# Reading a nanobody interface on an ArsR family regulator, one mutation at a time

The target is an ArsR family transcriptional regulator from Bacteroidota, and the sequence shown may be one domain of it. Proteins of this family are typically small DNA-binding repressors, many of which respond to metal ions.

Target sequence: MELLEVIKSLSNETRLNILKWLKDPYAHFPKEELSEEALELGVCVSDIAKKAGMSVPTVSDYLKTMAVANILIATRRGQWTYYKRNEQLLQELAMHIKNVL

The binder is a nanobody, a single antibody domain that usually grips its target with three loops, CDR1, CDR2 and CDR3.

Starting nanobody: QVQLVESGGGSVQAGGSLRLSCAASGKTSSIYAMGWFRQAPGKEREGVAALAKLSGITYYADSVKGRFTVSLDNAKNTVYLQMNSLKPEDTALYYCAATVSFTVRKLSVSEYDYWGQGTQVTVSA

The two are predicted to dock like this:
């Protein structure tokens, strides 16, 4: 995937907010929604949509776009999909922006 | 252009170790990432381990995590694959690969532009 498409996956205020929220789920999501699975797997689509104040389909499309760019890691457990940050790719992107661009 | 030359392949008994080397030459300053791939008989080529040159961040296939280590010697433009606790299923032709472009999936064959000719690793039971 080209770098431009990776950067485009972040070109929305809601997508940037999602990254911030997933960086510290305990600061942004109700504790009763953060099970041990959520610590390992991230936050499920419906909880992210609640936080964003947006419809599940709209937020699901944002999360899928970010996962195709490998910015987020999607994990399906049963009927639910969880998203967490891909910290390795985010670190590489930051280094690339600083030192190549 | 980037040229890649692998070495260090050979035969070893299960539980043994081998260290592969891949020396890069040519326009090596343009290399973004280097990776190791393998192809066993009757199988498709698959990613094993990779390293992003600038950040030093490493990536591993689940099947080799904890047993294989990829590292880079920047002064020699050489990437290494330390293979420990080898199993018969690790038997394959091992390829070194390099890309000059930002990549989002370091273990994907399609993201690499330059390839070595491969070095054989054989692990006997």
């Amino acid at each position: 995937m080209e770098l431009l498409e990776v950067i485009k996956s972040l070109s929305n205020e809601t997508r940037l907010n999602i990254l911030k929220w997933l960086k510290d789920p305990y600061a942004h999501f109700p504790k009763e929604e953060l099970s041990e699975e959520a610590l390992e797997l991230g936050v499920c689509v419906s909880d992210i949509a609640k936080k964003a104040g947006m419809s599940v389909p709209t937020v699901s499309d944002y999360l899928k776009t970010m996962a195709v760019a490998n910015i987020l890691i999607a994990t399906r457990r049963g009927q639910w999909t969880y998203y967490k940050r891909n910290e390795q790719l985010l670190q590489e992107l930051a280094m690339h922006i600083k030192n190549v661009l | 252009q980037v040229q890649l030359v692998e070495s260090g392949g050979g035969s070893v008994q299960a539980g043994g170790s081998l260290r592969l080397s891949c020396a890069a030459s040519g326009k090596t300053s343009s290399i973004y990432a280097m990776g190791w791939f393998r192809q066993a008989p009757g199988k498709e080529r698959e990613g094993v381990a990779a390293l992003a040159k600038l950040s030093g961040i490493t990536y591993y296939a689940d099947s080799v995590k904890g047993r294989f280590t990829v590292s880079l010697d920047n002064a020699k433009n050489t990437v290494y694959l330390q293979m420990n606790s080898l199993k018969p299923e690790d038997t394959a032709l091992y390829y070194c690969a390099a890309t000059v472009s930002f990549t989002v999936r370091k273990l994907s064959v399609s993201e690499y532009d330059y390839w070595g000719q491969g070095t054989q690793v054989t692990v006997s039971a």

Residues are numbered sequentially along each chain, not by an antibody numbering scheme.

The site on the target combines three stretches: the start of the chain (Met1 to Val6), a short segment around Ala67 to Asn70, and a helical stretch from Gln88 to Val100. It is mixed in character. Leu3, Val6, Leu89, Leu93 and Met95 offer greasy surface, while Glu92 brings a negative charge and Gln88, Gln91, His96 and Asn99 are polar.

In the starting design, the binder's CDR2 lies along the helical stretch, with Leu54 against Met95 and Asn99, and Ile57 against Gln88 and Gln91. In CDR3, Phe102 covers the greasy centre, Arg105 reaches the backbone of Ala67 and Val68, and Lys106 forms a salt bridge with Glu92.

All structures here are computed, and so is every effect on binding, judged from how a structure prediction model rated the interface; nothing was measured. Each variant was compared with the best design so far, and its mutations were carried forward only if it was predicted to bind better.

## Methionine at 57, lysine at 59

Methionine in place of Ile57 and lysine in place of Tyr59, made together, were predicted to impair binding. Ile57 had packed on the target's Gln88 and Gln91, and Tyr59 had packed on Gln88 and Glu92 while hydrogen bonding to Glu92. The model could not place the variant reliably, so its new contacts are unknown. Lysine's positive charge might have been expected to suit Glu92, but it gives up the aromatic ring; which mutation did the harm is unresolved.

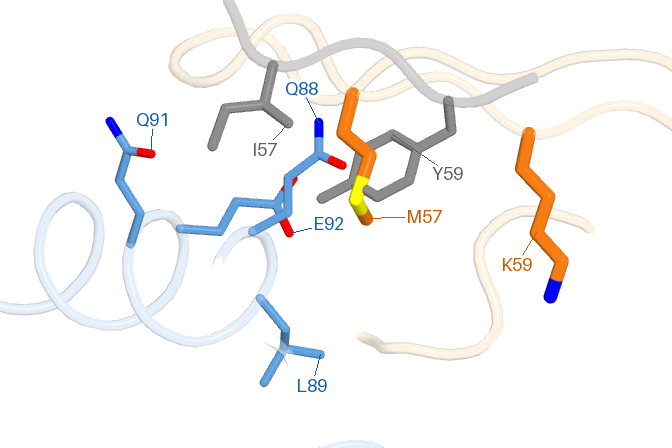
Isoleucine to methionine at 57 and tyrosine to lysine at 59, with the old side chains gray, the new ones orange, and the target's Gln88, Leu89, Gln91 and Glu92 blue. In every panel, a dashed line is a polar contact in that particular model; the discussion ignores those that don't recur across predictions.

## Lysine at 57, methionine at 103

With lysine in place of Ile57 and methionine in place of Thr103, predicted binding was weaker. Ile57 again gave up its place against Gln88 and Gln91, whereas Thr103 had only grazed the target's Leu89. No dependable arrangement emerged for the variant. A charged side chain may be a poor substitute for a greasy one at 57, though the larger residue at 103 could also have contributed.

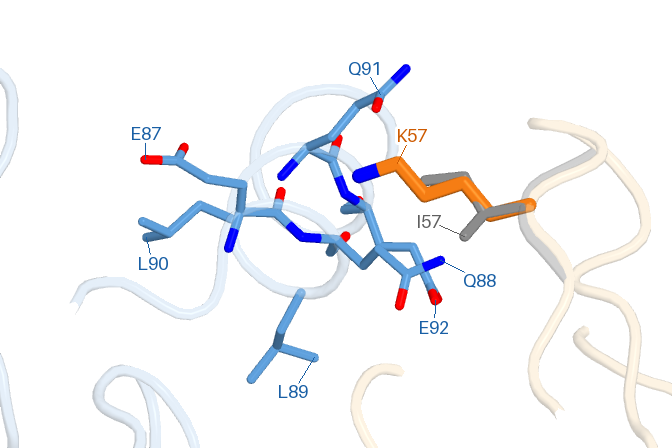
Lysine in place of Ile57, laid onto the earlier design's pose, with the target's Glu87, Gln88, Leu89, Leu90, Gln91 and Glu92.

## Tryptophan at 54, serine at 102

Tryptophan in place of Leu54, combined with serine in place of Phe102, was predicted to destabilize the complex. Leu54 had packed on Met95 and Asn99. Phe102 had touched five target residues: Leu3, Leu89, Glu92, Leu93 and His96. Serine is too small and polar to replace that greasy coverage, which may explain much of the loss, but the pair does not separate the two effects, and the variant's own contacts could not be modelled with confidence.

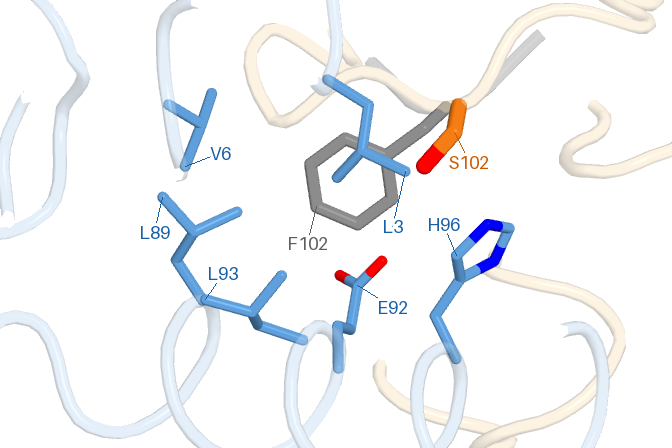
Serine in place of Phe102, laid onto the earlier design's pose, with the target's Leu3, Val6, Leu89, Glu92, Leu93 and His96.

## Histidine at 55, alanine at 105

Histidine in place of Ser55 and alanine in place of Arg105 were together predicted to be damaging. Ser55 had made only marginal contact with Glu92 and Met95. Arg105 had done more, with its side chain hydrogen bonding to the backbone of Ala67 and Val68 and packing on Asn70. Alanine cannot make those side-chain hydrogen bonds, a likely part of the cost, although the variant's binding arrangement remained uncertain and histidine's share is unknown.

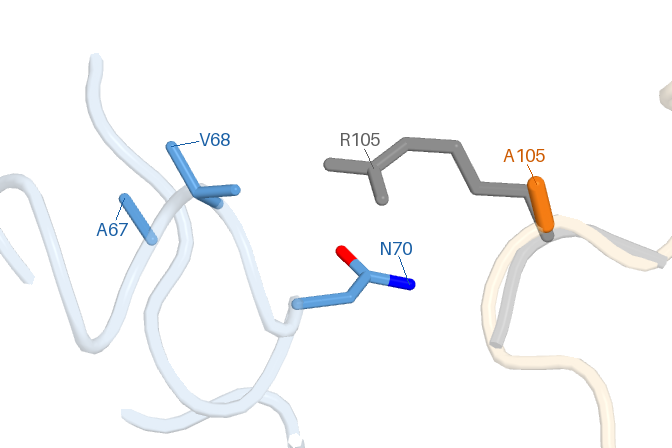
Alanine in place of Arg105, laid onto the earlier design's pose, with the target's Ala67, Val68 and Asn70.

## Phenylalanine at 32, isoleucine at 102

Phenylalanine in place of Tyr32 and isoleucine in place of Phe102 gave a variant with weaker predicted binding. Tyr32, in CDR1, had hydrogen bonded to Glu92; phenylalanine lacks the hydroxyl needed for that. Isoleucine stays greasy at 102 but loses the aromatic ring that had spanned Leu3, Leu89, Glu92, Leu93 and His96. Either loss could matter, and no trustworthy pose was available to tell them apart.

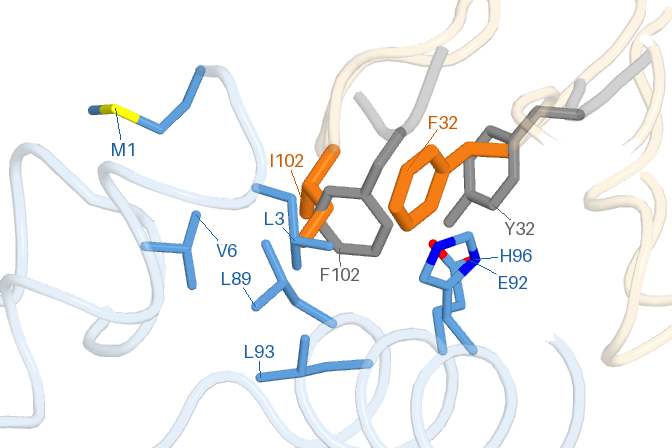
Isoleucine in place of Phe102 and phenylalanine in place of Tyr32, with the target's Met1, Leu3, Val6, Leu89, Glu92, Leu93 and His96.

## Tyrosine at 102

Tyrosine in place of Phe102, tested alone, was predicted to impair binding. The ring remains and only a hydroxyl is added, so this is a narrow test of the position. Phe102 had been surrounded largely by leucines, with Glu92 and His96 also in contact. The extra polar group may fit poorly there, but the model offered no confident view of tyrosine's contacts to confirm it.

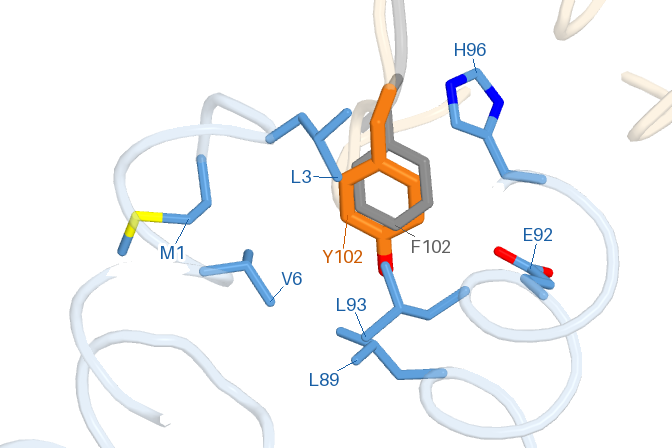
Tyrosine in place of Phe102, with the target's Met1, Leu3, Val6, Leu89, Glu92, Leu93 and His96.

## Serine at 103, threonine at 104

Serine in place of Thr103 and threonine in place of Val104 were together predicted to improve binding, and both were carried forward. The contacts hardly explain why. Residue 103 still only grazed Leu89. Residue 104 kept its backbone hydrogen bond to Asn70 and its packing on Leu89, but no longer packed on Met1. Threonine is close to valine in size and adds a hydroxyl, which is evidently compatible with this spot; the credit belongs to the pair.

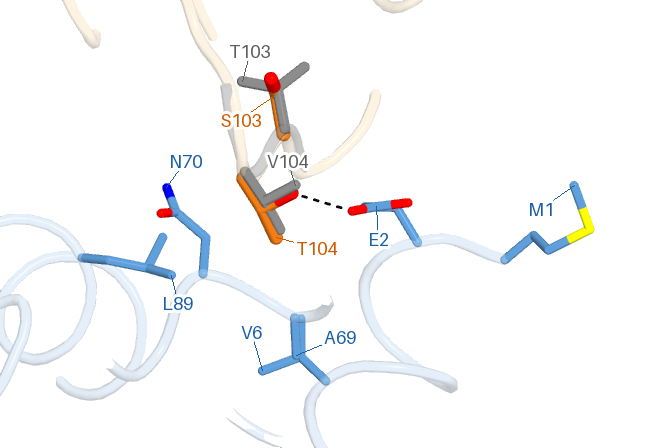
Threonine in place of Val104 and serine in place of Thr103, with the target's Met1, Glu2, Val6, Ala69, Asn70 and Leu89.

## Histidine at 54

For histidine in place of Leu54, predicted binding was weaker. Leucine had packed on Met95 and Asn99. Histidine is aromatic but more polar, and probably a less comfortable neighbour for methionine. Where it would settle is unclear, since the variant had no reliable pose. This time the mutation stood alone, so the loss can be assigned to position 54.

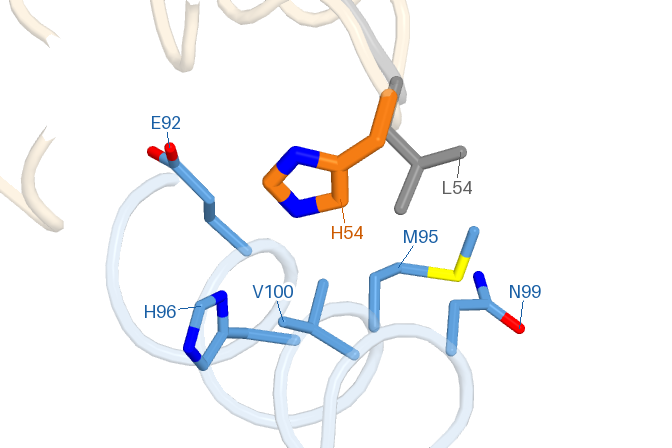
Histidine in place of Leu54, with the target's Glu92, Met95, His96, Asn99 and Val100.

## Glutamine at 105

Glutamine in place of Arg105 was predicted to be severely damaging, a large drop from one mutation. Arginine's side chain had hydrogen bonded to the backbone of Ala67 and Val68 and packed on Asn70. Glutamine can still form hydrogen bonds, but it is shorter and uncharged, so polarity alone is apparently not enough here. Its actual contacts could not be determined.

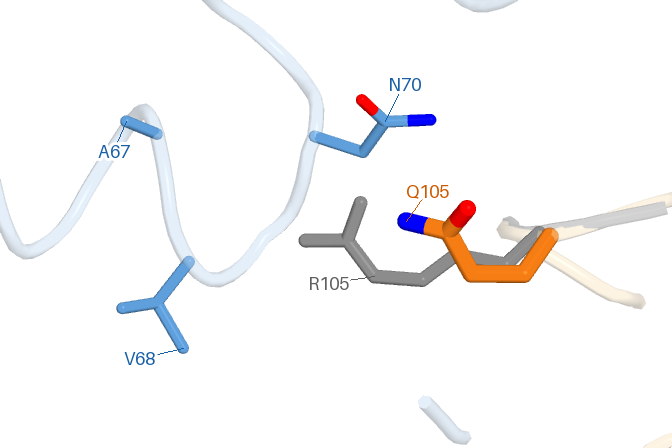
Glutamine in place of Arg105, with the target's Ala67, Val68 and Asn70.

## Valine at 99, tryptophan at 102

Valine in place of Thr99 and tryptophan in place of Phe102 were predicted to stabilize the complex, and the pair joined the best design so far. Residue 99 made no steady contact with the target before or after. Tryptophan kept all of phenylalanine's partners: Leu3, Leu89, Glu92, Leu93 and His96. Nearby, Thr104 gained packing on Val6. Tryptophan's larger aromatic surface is a plausible source of the gain, though valine may have helped indirectly.

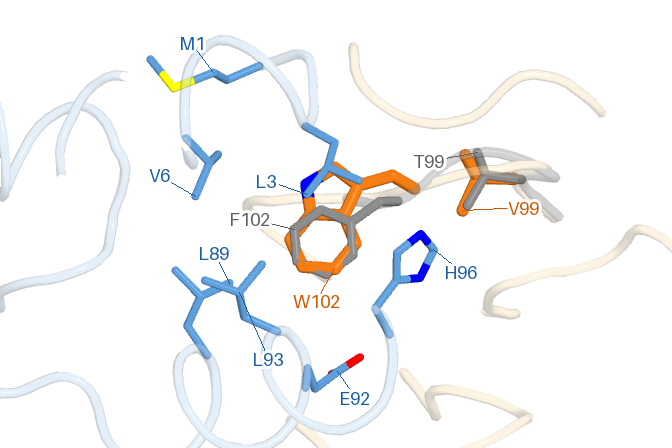
Tryptophan in place of Phe102 and valine in place of Thr99, with the target's Met1, Leu3, Val6, Leu89, Glu92, Leu93 and His96.

## Tryptophan at 59, glycine at 105

Tryptophan in place of Tyr59 together with glycine in place of Arg105 led to much weaker predicted binding. Tyr59 had packed on Gln88 and hydrogen bonded to Glu92. Arg105 had by now added a hydrogen bond to Asn70 to those with the backbone of Ala67 and Val68. Glycine has no side chain to make any of them, a probable major loss, but tryptophan's effect is hidden within the pair, and the variant could not be placed confidently.

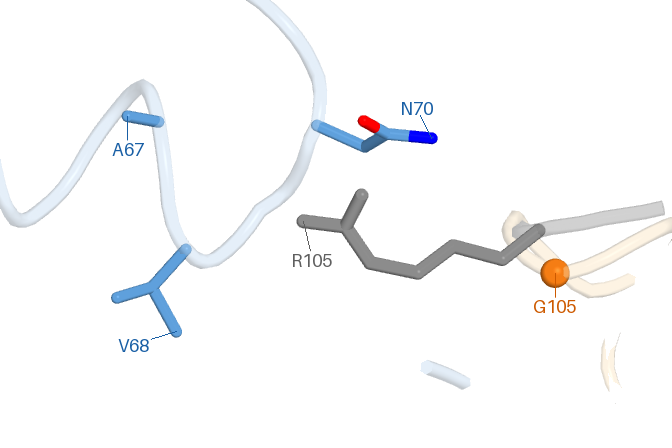
Glycine in place of Arg105, with the target's Ala67, Val68 and Asn70.

## Threonine at 59, leucine at 105

Threonine in place of Tyr59 and leucine in place of Arg105 were predicted to destabilize the complex strongly. The same two residues were disturbed as in the previous variant, with different replacements. Leucine has bulk but cannot hydrogen bond through its side chain, so filling space at 105 probably does not make up for arginine's polar contacts. Threonine also removes the ring at 59. The new contacts stayed unresolved, and the two effects cannot be divided.

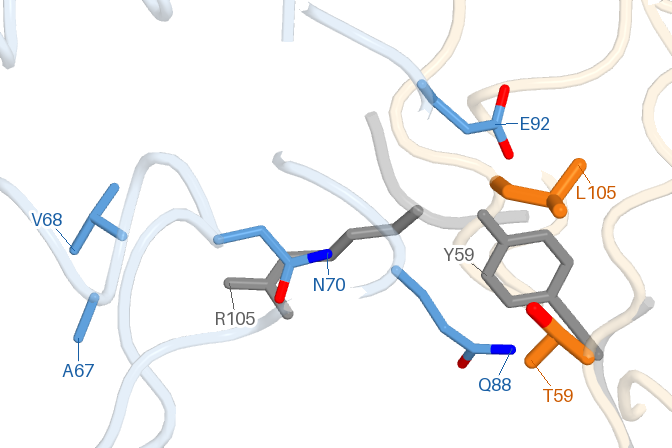
Leucine in place of Arg105 and threonine in place of Tyr59, laid onto the earlier design's pose, with the target's Ala67, Val68, Asn70, Gln88 and Glu92.

## Valine at 54

Valine in place of Leu54 was predicted to impair binding, and here the model did show the new contacts. Valine still packed on Asn99 but lost Met95. Tyr32 gained packing on Glu92 and His96, which did not offset the predicted loss. The simplest reading is that valine, though just as greasy, is too short to cover what leucine covers.

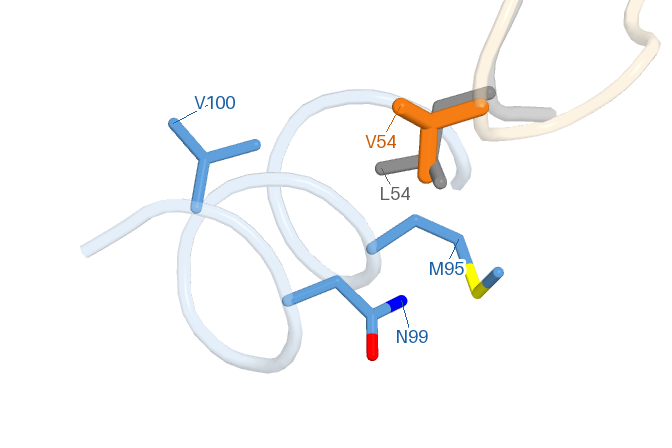
Valine in place of Leu54, with the target's Met95, Asn99 and Val100.

## Proline at 57

Proline in place of Ile57 was predicted to be highly damaging. In the best design so far, isoleucine packed on Gln88, Gln91 and Glu92. Proline is also largely nonpolar, but it is rigid and restricts the backbone, which may disturb the CDR2 loop as well as the packing. With no dependable pose for the variant, that remains an inference.

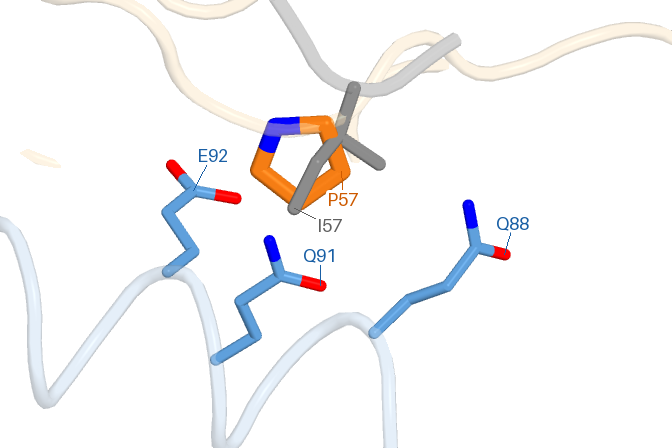
Proline in place of Ile57, with the target's Gln88, Gln91 and Glu92.

## Glutamine at 111

When glutamine took the place of Glu111, predicted binding became weaker. Glu111, late in CDR3, had used its side chain to hydrogen bond to the backbone of the target's Met1; glutamine merely brushed that residue. The two side chains are nearly the same size, so the lost negative charge is the likely difference.

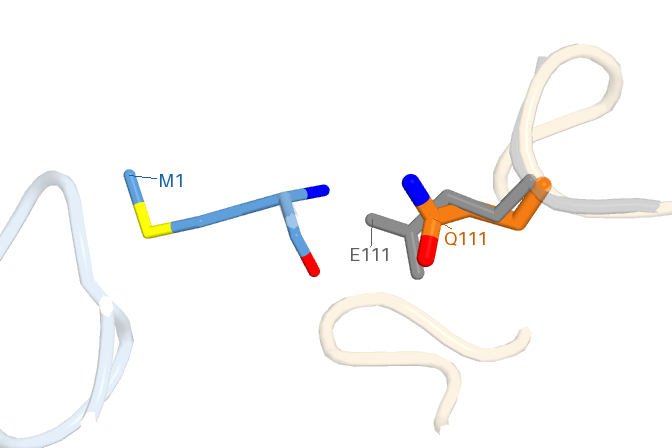
Glutamine in place of Glu111, with the target's Met1.

## Proline at 53, phenylalanine at 102

Proline in place of Lys53 and phenylalanine in place of Trp102 were together predicted to impair binding. Residue 53 had no steady target contact either way. Phenylalanine still packed on Leu3, Leu89, Leu93 and His96 but lost Glu92, and Thr104 lost its packing on Val6. The smaller ring may account for the reduced coverage, but a proline effect on the loop cannot be excluded.

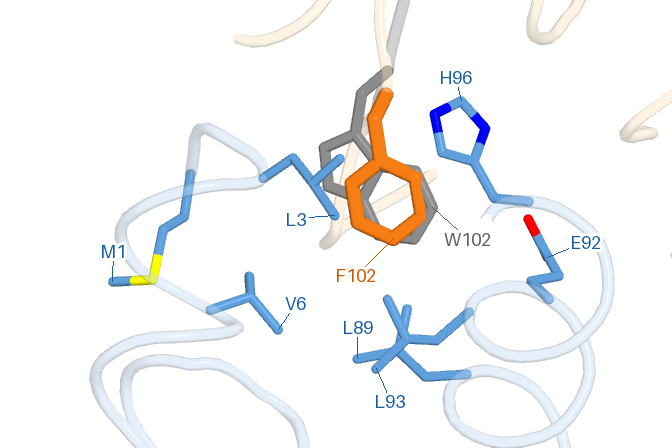
Phenylalanine in place of Trp102, with the target's Met1, Leu3, Val6, Leu89, Glu92, Leu93 and His96.

## Serine at 52

Serine in place of Ala52 was predicted to be strongly advantageous, and it was carried forward. Alanine had only skimmed Glu92; serine hydrogen bonded to it. Tyr32 exchanged its hydrogen bond to Glu92 for one to His96 and packed there too, while Leu54 also gained His96. A small hydroxyl beside a charged glutamate is a sensible match, and the surrounding rearrangement may have added to the large predicted gain.

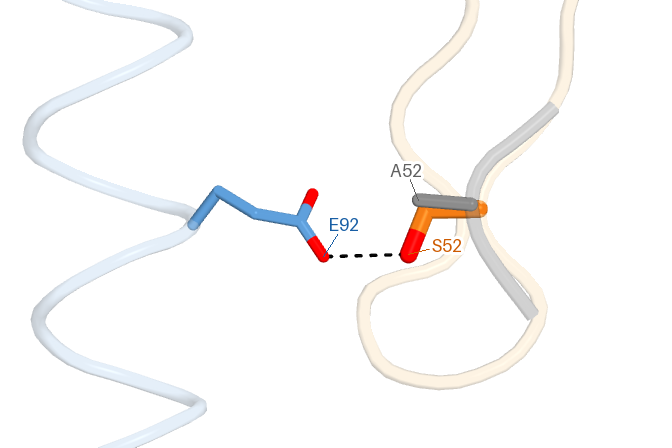
Serine in place of Ala52, with the target's Glu92.

## Aspartate at 54

Aspartate in place of Leu54 led to much weaker predicted binding. Leucine had packed on Met95, His96 and Val100; aspartate only grazed Met95 and Val100. Tyr32 returned from His96 to a hydrogen bond with Glu92, Tyr59 packed on Glu92, and Lys106 formed a salt bridge with it, yet these gains did not compensate. A short, charged side chain is probably a poor match for this largely greasy patch.

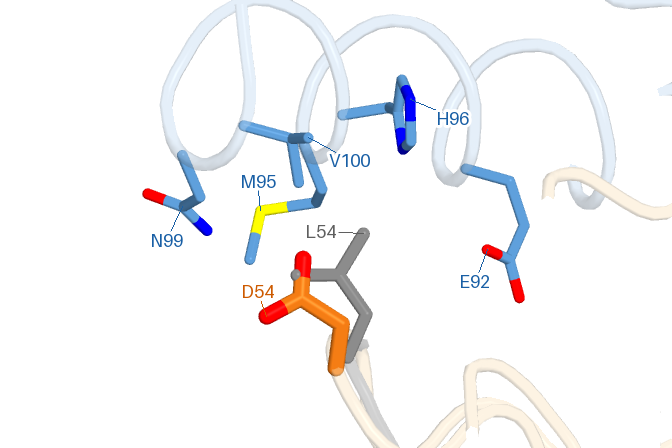
Aspartate in place of Leu54, with the target's Glu92, Met95, His96, Asn99 and Val100.

## The best design overall

The best design overall was the one that gained serine at 52. It differs from the starting nanobody by five mutations: serine at 52, valine at 99, tryptophan at 102, serine at 103 and threonine at 104. Its predicted binding is far stronger than the start's, and its modelled interface is confident.

Final nanobody: QVQLVESGGGSVQAGGSLRLSCAASGKTSSIYAMGWFRQAPGKEREGVAALSKLSGITYYADSVKGRFTVSLDNAKNTVYLQMNSLKPEDTALYYCAAVVSWSTRKLSVSEYDYWGQGTQVTVSA

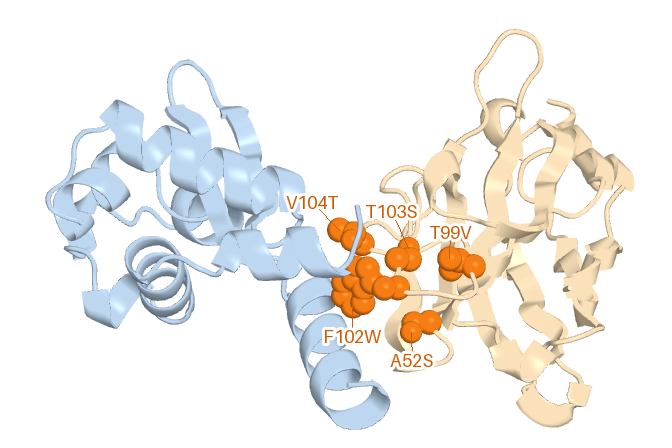
The whole final complex, with the target pale blue, the binder pale orange, and the side chains that differ from the start shown as orange spheres.

## What this target wants from a binder

The predictions favor a large, greasy aromatic at binder position 102, over the target's Leu3, Leu89 and Leu93. Tryptophan appears best, though it arrived with valine at 99 and was reversed alongside proline at 53. Tyrosine alone was predicted to be worse than phenylalanine, and serine and isoleucine fared poorly in pairs.

Position 105 calls for arginine, to reach the backbone of Ala67 and Val68 and the side chain of Asn70. Glutamine alone was predicted to cost a great deal, and alanine, glycine and leucine all appeared in weaker pairs.

In CDR2, leucine is favored at 54, against Met95 and its neighbours: valine, histidine and aspartate were each predicted to be worse alone. Isoleucine is favored at 57; proline is best avoided, while the evidence against methionine and lysine comes only from pairs.

Glu92 rewards small hydrogen-bonding groups nearby, most clearly serine at 52. Near Met1, glutamate at 111 is preferred to glutamine, and threonine at 104 is acceptable, its benefit shared with serine at 103. Tyr32 and Tyr59 make sensible polar and packing contacts, but they were changed only in pairs, so keeping them is a cautious choice, not a proven need.